# Mutating a nanobody against an archaeal 4-vinyl reductase (4VR) domain protein

Target sequence: MTEVHHVKGIHLANVFRFVKWKRGILGLRRFQDEIKNIPDCAKADETTFVEKDWYDYELYMKLLNAADRICGNGDLSKIYEIGVWNIRNLGHLSYLARNPDINEFIEGAIKSWSNVYDFGGVELVESSANKMVIRYLGFPPAPEKCQYFKGSLTGMMELCGLHGKVEVNACNTEGSDYCEFVLTWE

Starting nanobody: QVQLVESGGGVVQPGRSLRLSCAASGSLLSLYIMGWYRQAPGKQRELVASINGLSGSTNYADSVKGRFTISRDNSKNTMYLQMNSLKPEDTAVYYCYARRLVFLVGVSEDKYLYWGQGTQVTVSS

Computed backbone of the complex, before any changes:
């Protein structure tokens, strides 16, 4: 039996903000039309989802996929971009971004995990002067989520002024129990 | 996984200084939040100071703030506690600890917590 999982409303609201930013008001209207038959979405906009309230994780996944179809080609590239976007739009979690040091940011993200998700987890696996390995644990397998996390980590590096890359080392859709990412920078 | 060994305890007069060391093996301290607890006879363990091995952020108990300094040397995989202006109330067994930088909903944090054996600090009275 799959447990019911939740995520904070800032993430759902940010999907609407991203669509409007990426594709303007016309794109937002197309997105709203795309999602109108999903329960609780008939007239939804960014204000429908209260930042600090808990919402169904599967609802959030549906919104991510719809945004990827409307703003892109359904190839998950826009889910990656939403991951980057959410780092710049943290709302009540914005304190994590006030110190542009990757070590502080990652520590804060680990310590504040339960402020965003009521399930899963995150682990620092390796750290050196120009490399980190991060593992996300306990998520239902979905290639969308691996792309989202890749985007989030990319956004964190960019916010901290690091020139580098984020590579997927493992994905839980390909036989692993976790999603693992290698961050490297100059 | 990580093993912690304290050193540097001893007997000193009030107003003097001591430096405690906590050497780690089996894992790198950069993956941990580390620190010192102390326990006087008949009392509960209390946090003295902590340092994040990744970020370097520190935290101190009010009773030691301004007198004690926690630091780390990741190249030596060692944490230090510099204790200045020691008082009789600082007398305790000092325990080094390390907690892994991980969070998983539904898993006890004790699973990722490691302790040293302790070192005695006695401020003469």
């Amino acid at each position: 039996m799959t447990e019911v999982h939740h995520v904070k409303g800032i993430h759902l609201a940010n999907v609407f903000r991203f669509v409007k930013w990426k594709r303007g008001i016309l794109g937002l209207r197309r997105f709203q039309d795309e999602i109108k038959n999903i329960p609780d979405c008939a007239k939804a906009d960014e204000t429908t989802f209260v930042e600090k309230d808990w919402y169904d994780y599967e609802l959030y996944m549906k919104l991510l996929n719809a945004a990827d179809r409307i703003c892109g080609n359904g190839d998950l590239s826009k889910i990656y971009e939403i991951g980057v976007w959410n780092i710049r739009n943290l709302g009540h979690l914005s304190y994590l971004a006030r110190n542009p040091d990757i070590n502080e940011f990652i520590e804060g993200a680990i310590k504040s995990w339960s402020n965003v998700y009521d399930f899963g987890g995150v682990e620092l696996v390796e750290s050196s002067a120009n490399k980190m390995v991060i593992r996300y644990l306990g998520f239902p397998p979905a290639p969308e989520k691996c792309q989202y996390f890749k985007g989030s980590l990319t956004g964190m590096m960019e916010l901290c002024g690091l020139h580098g890359k984020v590579e997927v080392n493992a994905c839980n859709t390909e036989g692993s129990d976790y999603c693992e990412f290698v961050l490297t920078w100059e | 996984q990580v093993q912690l060994v304290e050193s540097g305890g001893g007997v000193v007069q009030p107003g003097r200084s001591l430096r405690l060391s906590c050497a780690a093996s089996g894992s790198l301290l950069s993956l941990y939040i580390m620190g010192w607890y102390r326990q006087a006879p008949g009392k509960q363990r209390e946090l003295v100071a902590s340092i994040n091995g990744l970020s370097g952020s520190t935290n101190y108990a009010d009773s030691v703030k301004g007198r004690f300094t926690i630091s780390r040397d990741n190249s030596k995989n060692t944490m230090y506690l510099q204790m200045n202006s020691l008082k009789p109330e600082d007398t305790a067994v000092y325990y080094c600890y390390a907690r892994r930088l991980v969070f998983l909903v539904g898993v006890s944090e004790d699973k990722y917590l490691y302790w040293g054996q302790g070192t005695q600090v006695t401020v003469s009275s």

The site on the target combines a helical surface, from Asn103 to Ser114, with a loop and strand running from Asp118 to Ser127. The nanobody's CDR3 pairs with the strand through backbone hydrogen bonds, CDR2 meets the helical surface, and CDR1 lies near target Leu124 and Glu126. Residues are numbered sequentially along each chain, without an antibody numbering scheme.

All structures and outcomes here are computed rather than measured, and real binding may differ. Each step mutates the parent sequence, the best binder so far, and is compared with it.

## Val102→Lys + Leu104→Tyr

In CDR3, Val102 rests against target Glu123 and Leu104 against target Gly120. If the binder undergoes these mutations, its complex is predicted to form more readily, and this variant becomes the parent sequence.

Lys102 adds a salt bridge to Glu123, while Tyr104 spreads over target Gly120, Gly121, Leu137 and Gly138. Glycines leave backbone exposed, which plausibly suits a flat ring, although either mutation could supply the gain.

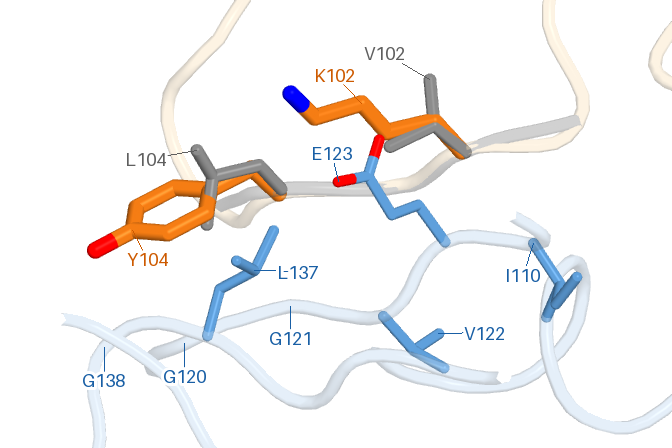
Leu104→Tyr and Val102→Lys near target Gly120, Glu123 and Leu137, with old side chains gray, new ones orange and target residues blue. Each close-up shows one of several predicted models, with close polar atoms joined by dashes; a bond that most other predictions lack is treated as absent in the text.

## Ile33→Trp + Leu54→Trp + Val105→Met

Ile33 in CDR1 grazes target Glu107 and Lys111. Leu54 in CDR2 sits among target Asn103, Ile106, Leu124 and Met132, and Val105 in CDR3 lies against target Asp118 and Phe119. Predicted binding falls sharply with these mutations.

No reliable pose emerges. Two bulky tryptophans may overcrowd the interface.

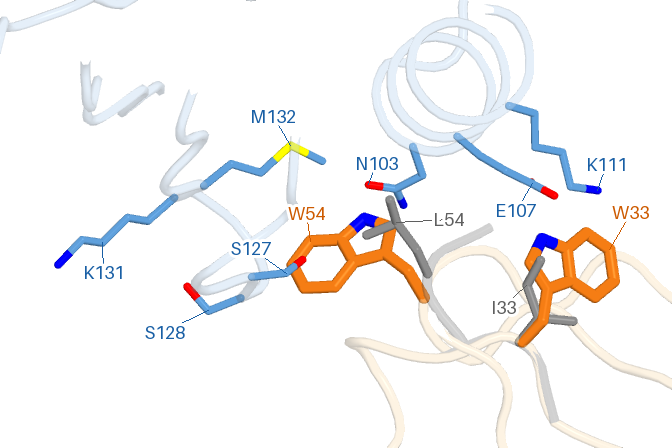
Leu54→Trp and Ile33→Trp laid onto the parent's pose, near target Asn103, Glu107 and Met132.

## Leu54→Phe + Phe103→Lys

Leu54 lies between the target's helix and strand, and Phe103 in CDR3 contacts target Trp113 and Ser114. With both mutations installed, the binder is expected to prove far inferior.

Its placement is uncertain. Putting a charge against Trp113 may be costly, as may a rigid ring in the leucine's space.

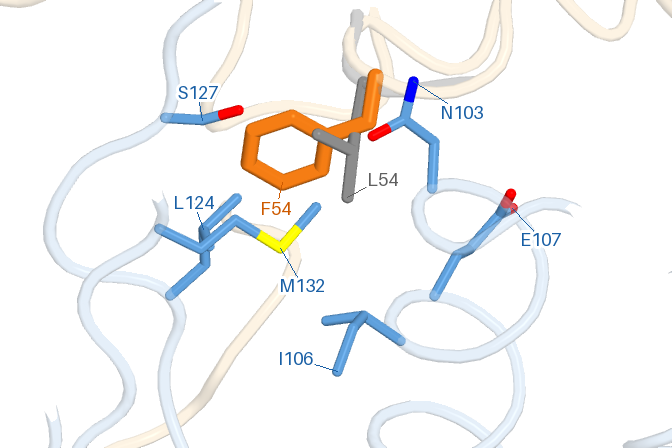
Leu54→Phe laid onto the parent's pose, near target Ile106, Leu124 and Met132.

## Ser30→Thr + Leu31→His

In CDR1, Ser30 only brushes target Leu124 and Ser127, whereas Leu31 covers target Leu124, Val125 and Glu126. The mutated binder is predicted to form its complex much less readily.

The pose is unresolved. Losing the leucine's nonpolar cover seems the likelier cause.

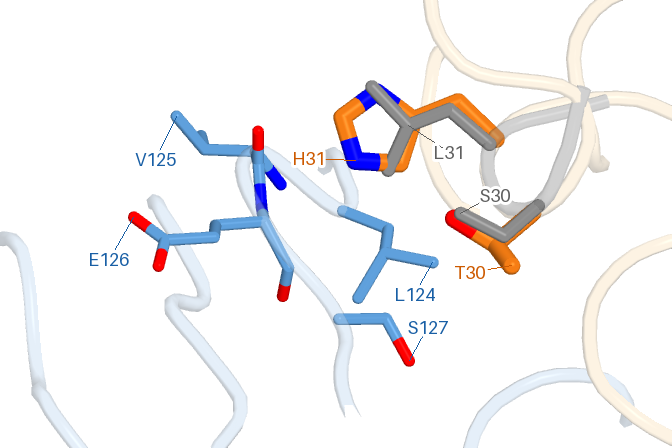
Leu31→His and Ser30→Thr laid onto the parent's pose, beside target Leu124 through Ser127.

## Leu54→Tyr + Leu101→His + Val105→Asn

Leu54 and CDR3's Leu101 both touch target Leu124, and Val105 meets target Phe119. Computed binding drops steeply with this combination.

No dependable complex appears. Three aliphatic side chains become more polar at once, probably weakening hydrophobic packing.

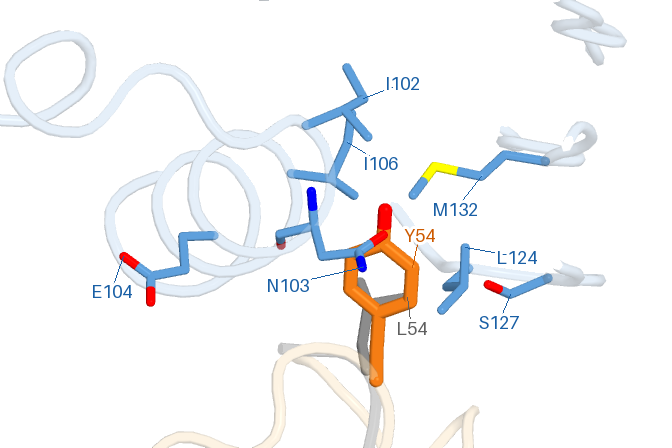
Leu54→Tyr laid onto the parent's pose, near target Asn103, Leu124 and Met132.

## Ser30→Phe + Tyr104→Ser

Ser30 is peripheral, while Tyr104 covers the target's glycine patch and Leu137. With these replacements, the binder is predicted to be far inferior.

It finds no convincing pose. Serine is probably too small to cover the patch, though the added CDR1 ring may also interfere.

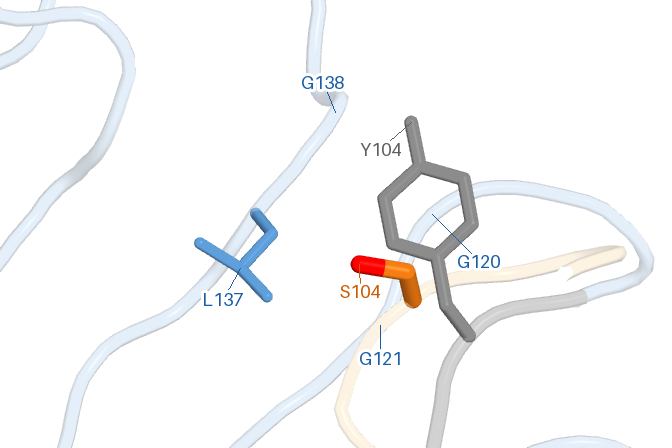
Tyr104→Ser laid onto the parent's pose, facing target Gly120, Gly121, Leu137 and Gly138.

## Leu31→Thr + Asn52→His + Leu101→Tyr

Leu31 and Leu101 flank target Leu124, and Asn52 in CDR2 hydrogen-bonds to target Glu107. After these mutations, the complex is expected to form much less readily.

His52 keeps the hydrogen bond and Tyr101 reaches Glu107, but Thr31 touches only target Glu126 and Ser127. Binder Leu54 also leaves target Ile106 and Met132. Lost nonpolar packing may outweigh the new contacts.

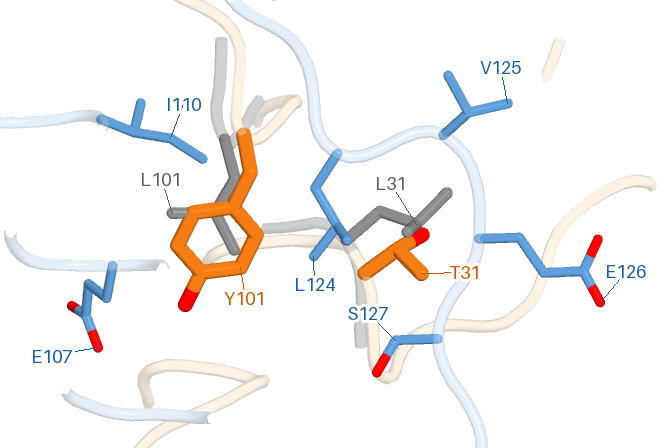
Leu101→Tyr and Leu31→Thr near target Glu107, Leu124 and Glu126.

## Arg100→Gly + Tyr104→Asp

Arg100 in CDR3 forms a salt bridge with target Glu123 and a hydrogen bond to the backbone of target Leu124. Tyr104 lies on the glycine patch. Predicted binding goes down heavily with this pair.

The model cannot place the binder confidently. Glycine can make neither of arginine's bonds, and aspartate brings negative charge toward an already acidic strand.

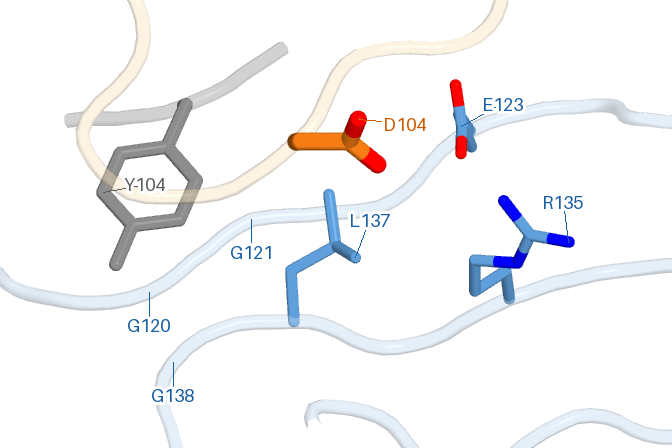
Tyr104→Asp laid onto the parent's pose, near target Gly120, Glu123 and Leu137.

## Ser55→Asn + Leu101→Trp

Ser55 in CDR2 touches target Asn103 and Glu104 and hydrogen-bonds to target Glu107. Leu101 rests on target Leu124. With both replaced, the binder is modelled as inferior.

Trp101 reaches target Glu107 and Lys111, but Asn55 makes only glancing contact, and binder Leu31 and Leu54 lose some packing. The large ring may displace neighboring loops.

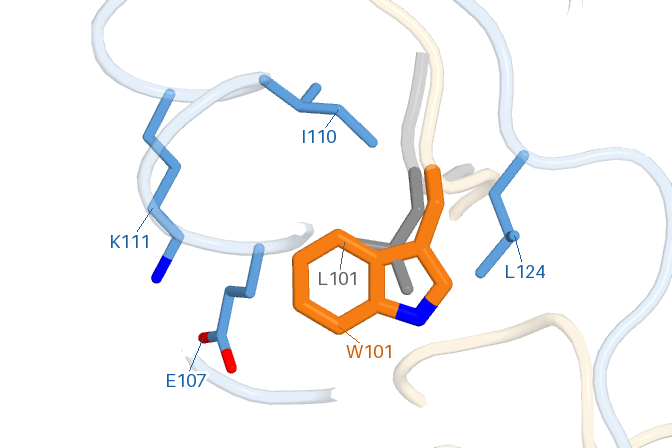
Leu101→Trp among target Glu107, Ile110, Lys111 and Leu124.

## Lys102→Val + Tyr104→Arg

Lys102 pairs with target Glu123, and Tyr104 spans the glycine patch. If both mutate, the complex is predicted to form about as readily, so the parent sequence stays.

Val102 still touches Glu123 without a salt bridge. Arg104 keeps contact with target Leu137 and forms a salt bridge to target Asp177, perhaps offsetting the losses.

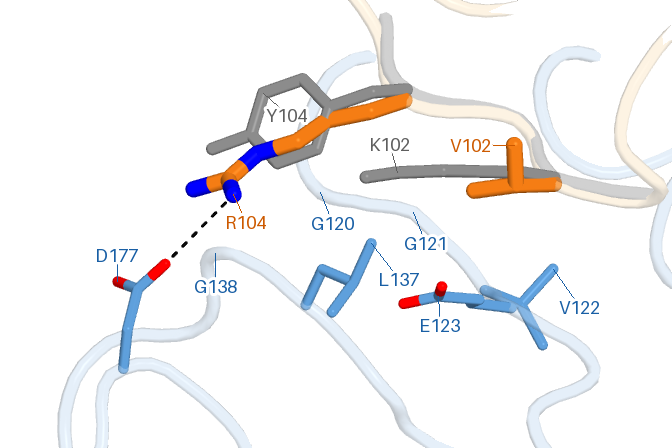
Tyr104→Arg and Lys102→Val near target Glu123, Leu137 and Asp177.

## Leu31→Ser + Tyr104→Phe

Leu31 covers the target strand around Leu124, and Tyr104 covers it around Gly120. Expected binding declines greatly with these mutations.

No pose is trustworthy. Phenylalanine preserves the ring, so suspicion falls on Ser31, the third polar replacement there to accompany a loss.

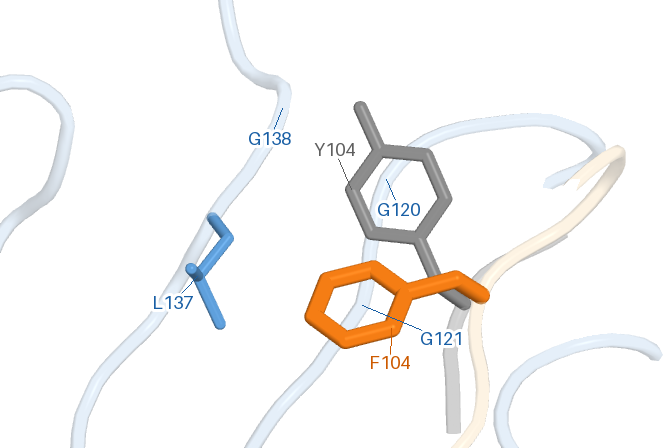
Tyr104→Phe beside target Gly120, Gly121, Leu137 and Gly138.

## Ser55→Arg + Val105→Leu

Ser55 hydrogen-bonds to target Glu107. Val105 touches target Asp118 and Phe119, and its backbone pairs with target Gly120. Carrying both mutations, the binder is predicted to prove far inferior.

Its position is undetermined. Arginine may be too long despite the nearby glutamates, and leucine lacks the β-branching that favors an extended backbone.

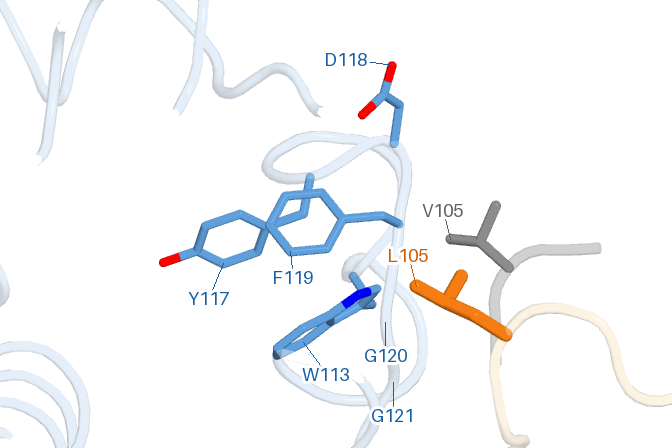
Val105→Leu laid onto the parent's pose, near target Trp113, Asp118 and Phe119.

## Ser55→Ile + Lys102→Val

Ser55 bonds to target Glu107, and Lys102 to target Glu123. With these mutations, the complex is predicted to form more readily, making this the new parent sequence.

Ile55 lies against target Asn103, Glu104 and Glu107. Binder Leu54 shifts toward Glu107, giving up Ile106, Met132 and its backbone bond to Asn103, while binder Phe103 regains a contact with target Ile110. Broader packing on the helix may compensate, and the salt bridge at binder position 102 appears dispensable.

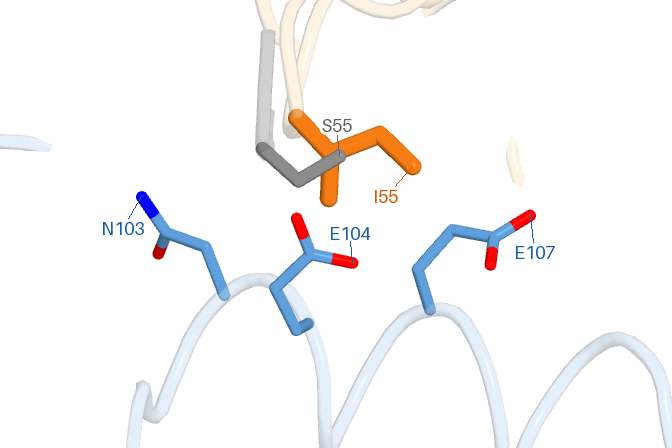
Ser55→Ile against target Asn103, Glu104 and Glu107.

## Leu54→Phe + Ile55→Val + Phe103→Pro

Leu54 and Ile55 share target Asn103 and Glu107. Phe103 contacts target Ile110, Trp113 and Ser114, and its backbone pairs with target Val122. Modelled binding falls a long way with this trio.

No credible pose results. Proline lacks an amide hydrogen and probably disrupts strand pairing, though the CDR2 mutations may contribute.

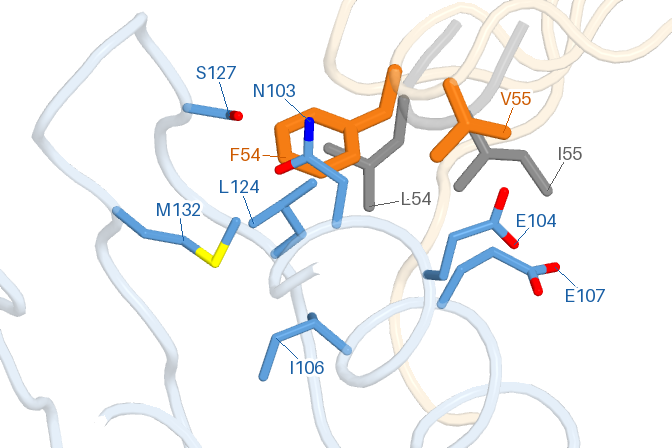
Leu54→Phe and Ile55→Val laid onto the parent's pose, near target Asn103, Glu107 and Leu124.

## Leu54→Tyr + Tyr104→Asn

Leu54 touches target Asn103, Glu107 and Leu124, while Tyr104 rests on target Gly120 and Leu137. With these two installed, the binder is expected to be much poorer.

The complex is ill defined. An aromatic at 54 and a short polar residue at 104 each echo earlier losses, so either could be responsible.

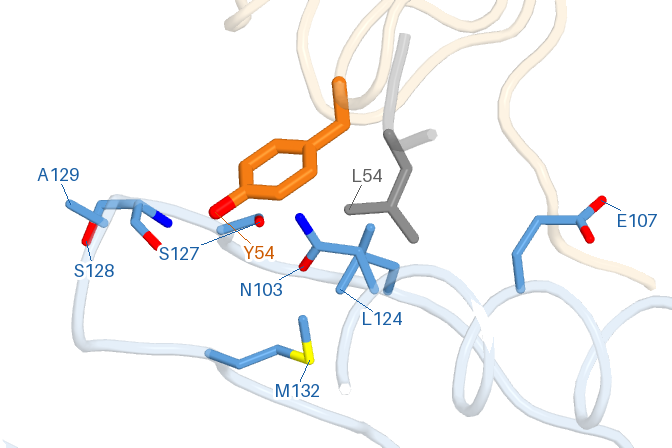
Leu54→Tyr laid onto the parent's pose, near target Asn103, Glu107 and Leu124.

## Arg100→Lys + Phe103→Val + Val105→Ile

Arg100 bonds to target Glu123 and Leu124, Phe103 meets target Ile110, Trp113 and Ser114, and Val105 meets target Asp118 and Phe119. If all three mutate, the complex is predicted to form more readily, and the variant becomes the parent sequence.

Lys100 preserves both bonds. Val103 keeps Ile110 and Trp113, while Ile105 extends to Trp113 and Ser114. The smaller residue at 103 may make room for the larger at 105, and both are β-branched, which suits strand pairing. Their separate contributions are unknown.

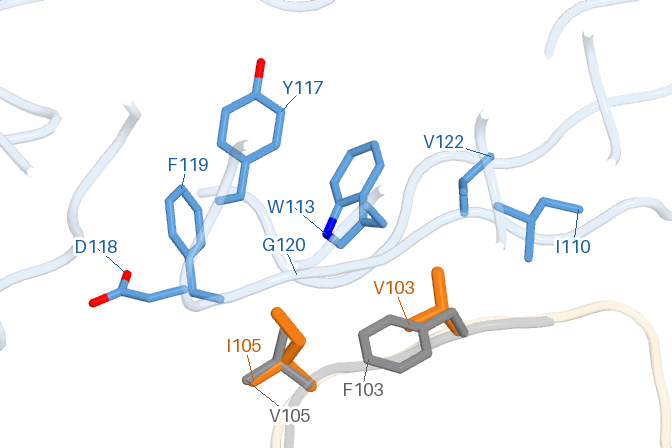
Phe103→Val and Val105→Ile near target Ile110, Trp113 and Phe119.

## Leu54→Tyr + Ile105→Tyr

Leu54 spans the target's helix and strand, and Ile105 nestles among target Trp113, Ser114, Asp118 and Phe119. Predicted binding goes down sharply with the two tyrosines.

No reliable placement is found. Either ring may be too bulky for its site.

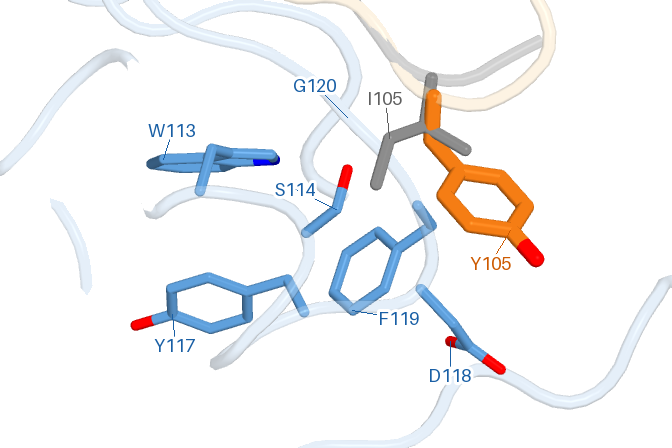
Ile105→Tyr near target Trp113, Asp118 and Phe119.

## The resulting binder

The best design carries Ser55→Ile + Arg100→Lys + Phe103→Val + Leu104→Tyr + Val105→Ile. It is predicted to bind far better than the starting nanobody, with a confidently modelled interface.

Final sequence: QVQLVESGGGVVQPGRSLRLSCAASGSLLSLYIMGWYRQAPGKQRELVASINGLIGSTNYADSVKGRFTISRDNSKNTMYLQMNSLKPEDTAVYYCYARKLVVYIGVSEDKYLYWGQGTQVTVSS

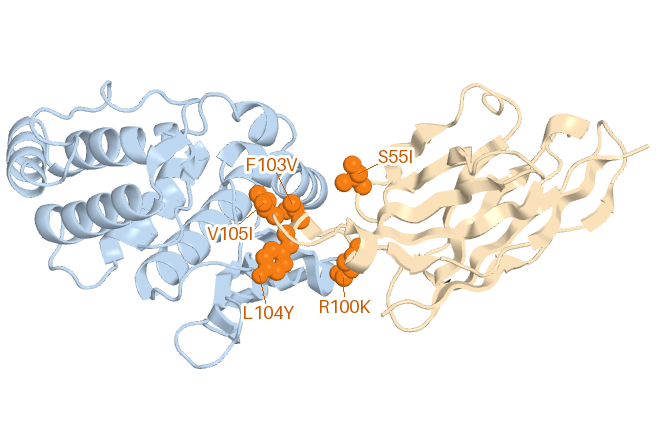
The final complex, with the target pale blue, the binder pale orange and side chains that differ from the start as orange spheres.

## What this target wants

The predictions favor a CDR3 that extends the target's sheet, with binder residues 101, 103 and 105 pairing with target Leu124, Val122 and Gly120. Val103 and Ile105 supply β-branched packing against target Trp113. Binder position 100 favors a positive charge beside target Glu123, whereas valine suffices at 102. Position 104 favors tyrosine over the glycine patch, with arginine a possible alternative.

Binder leucines 31, 54 and 101 surround target Leu124 and are best retained. On the helix, the favored design uses Ile55 for packing and Asn52 to hydrogen-bond with target Glu107.

The predictions disfavor aromatics at binder positions 54 and 101, polar residues at 31, short polar residues at 104, lysine or proline at 103, and the replacements tried at 105 other than isoleucine. Each appeared only alongside other mutations, so these cautions are inferences from combinations.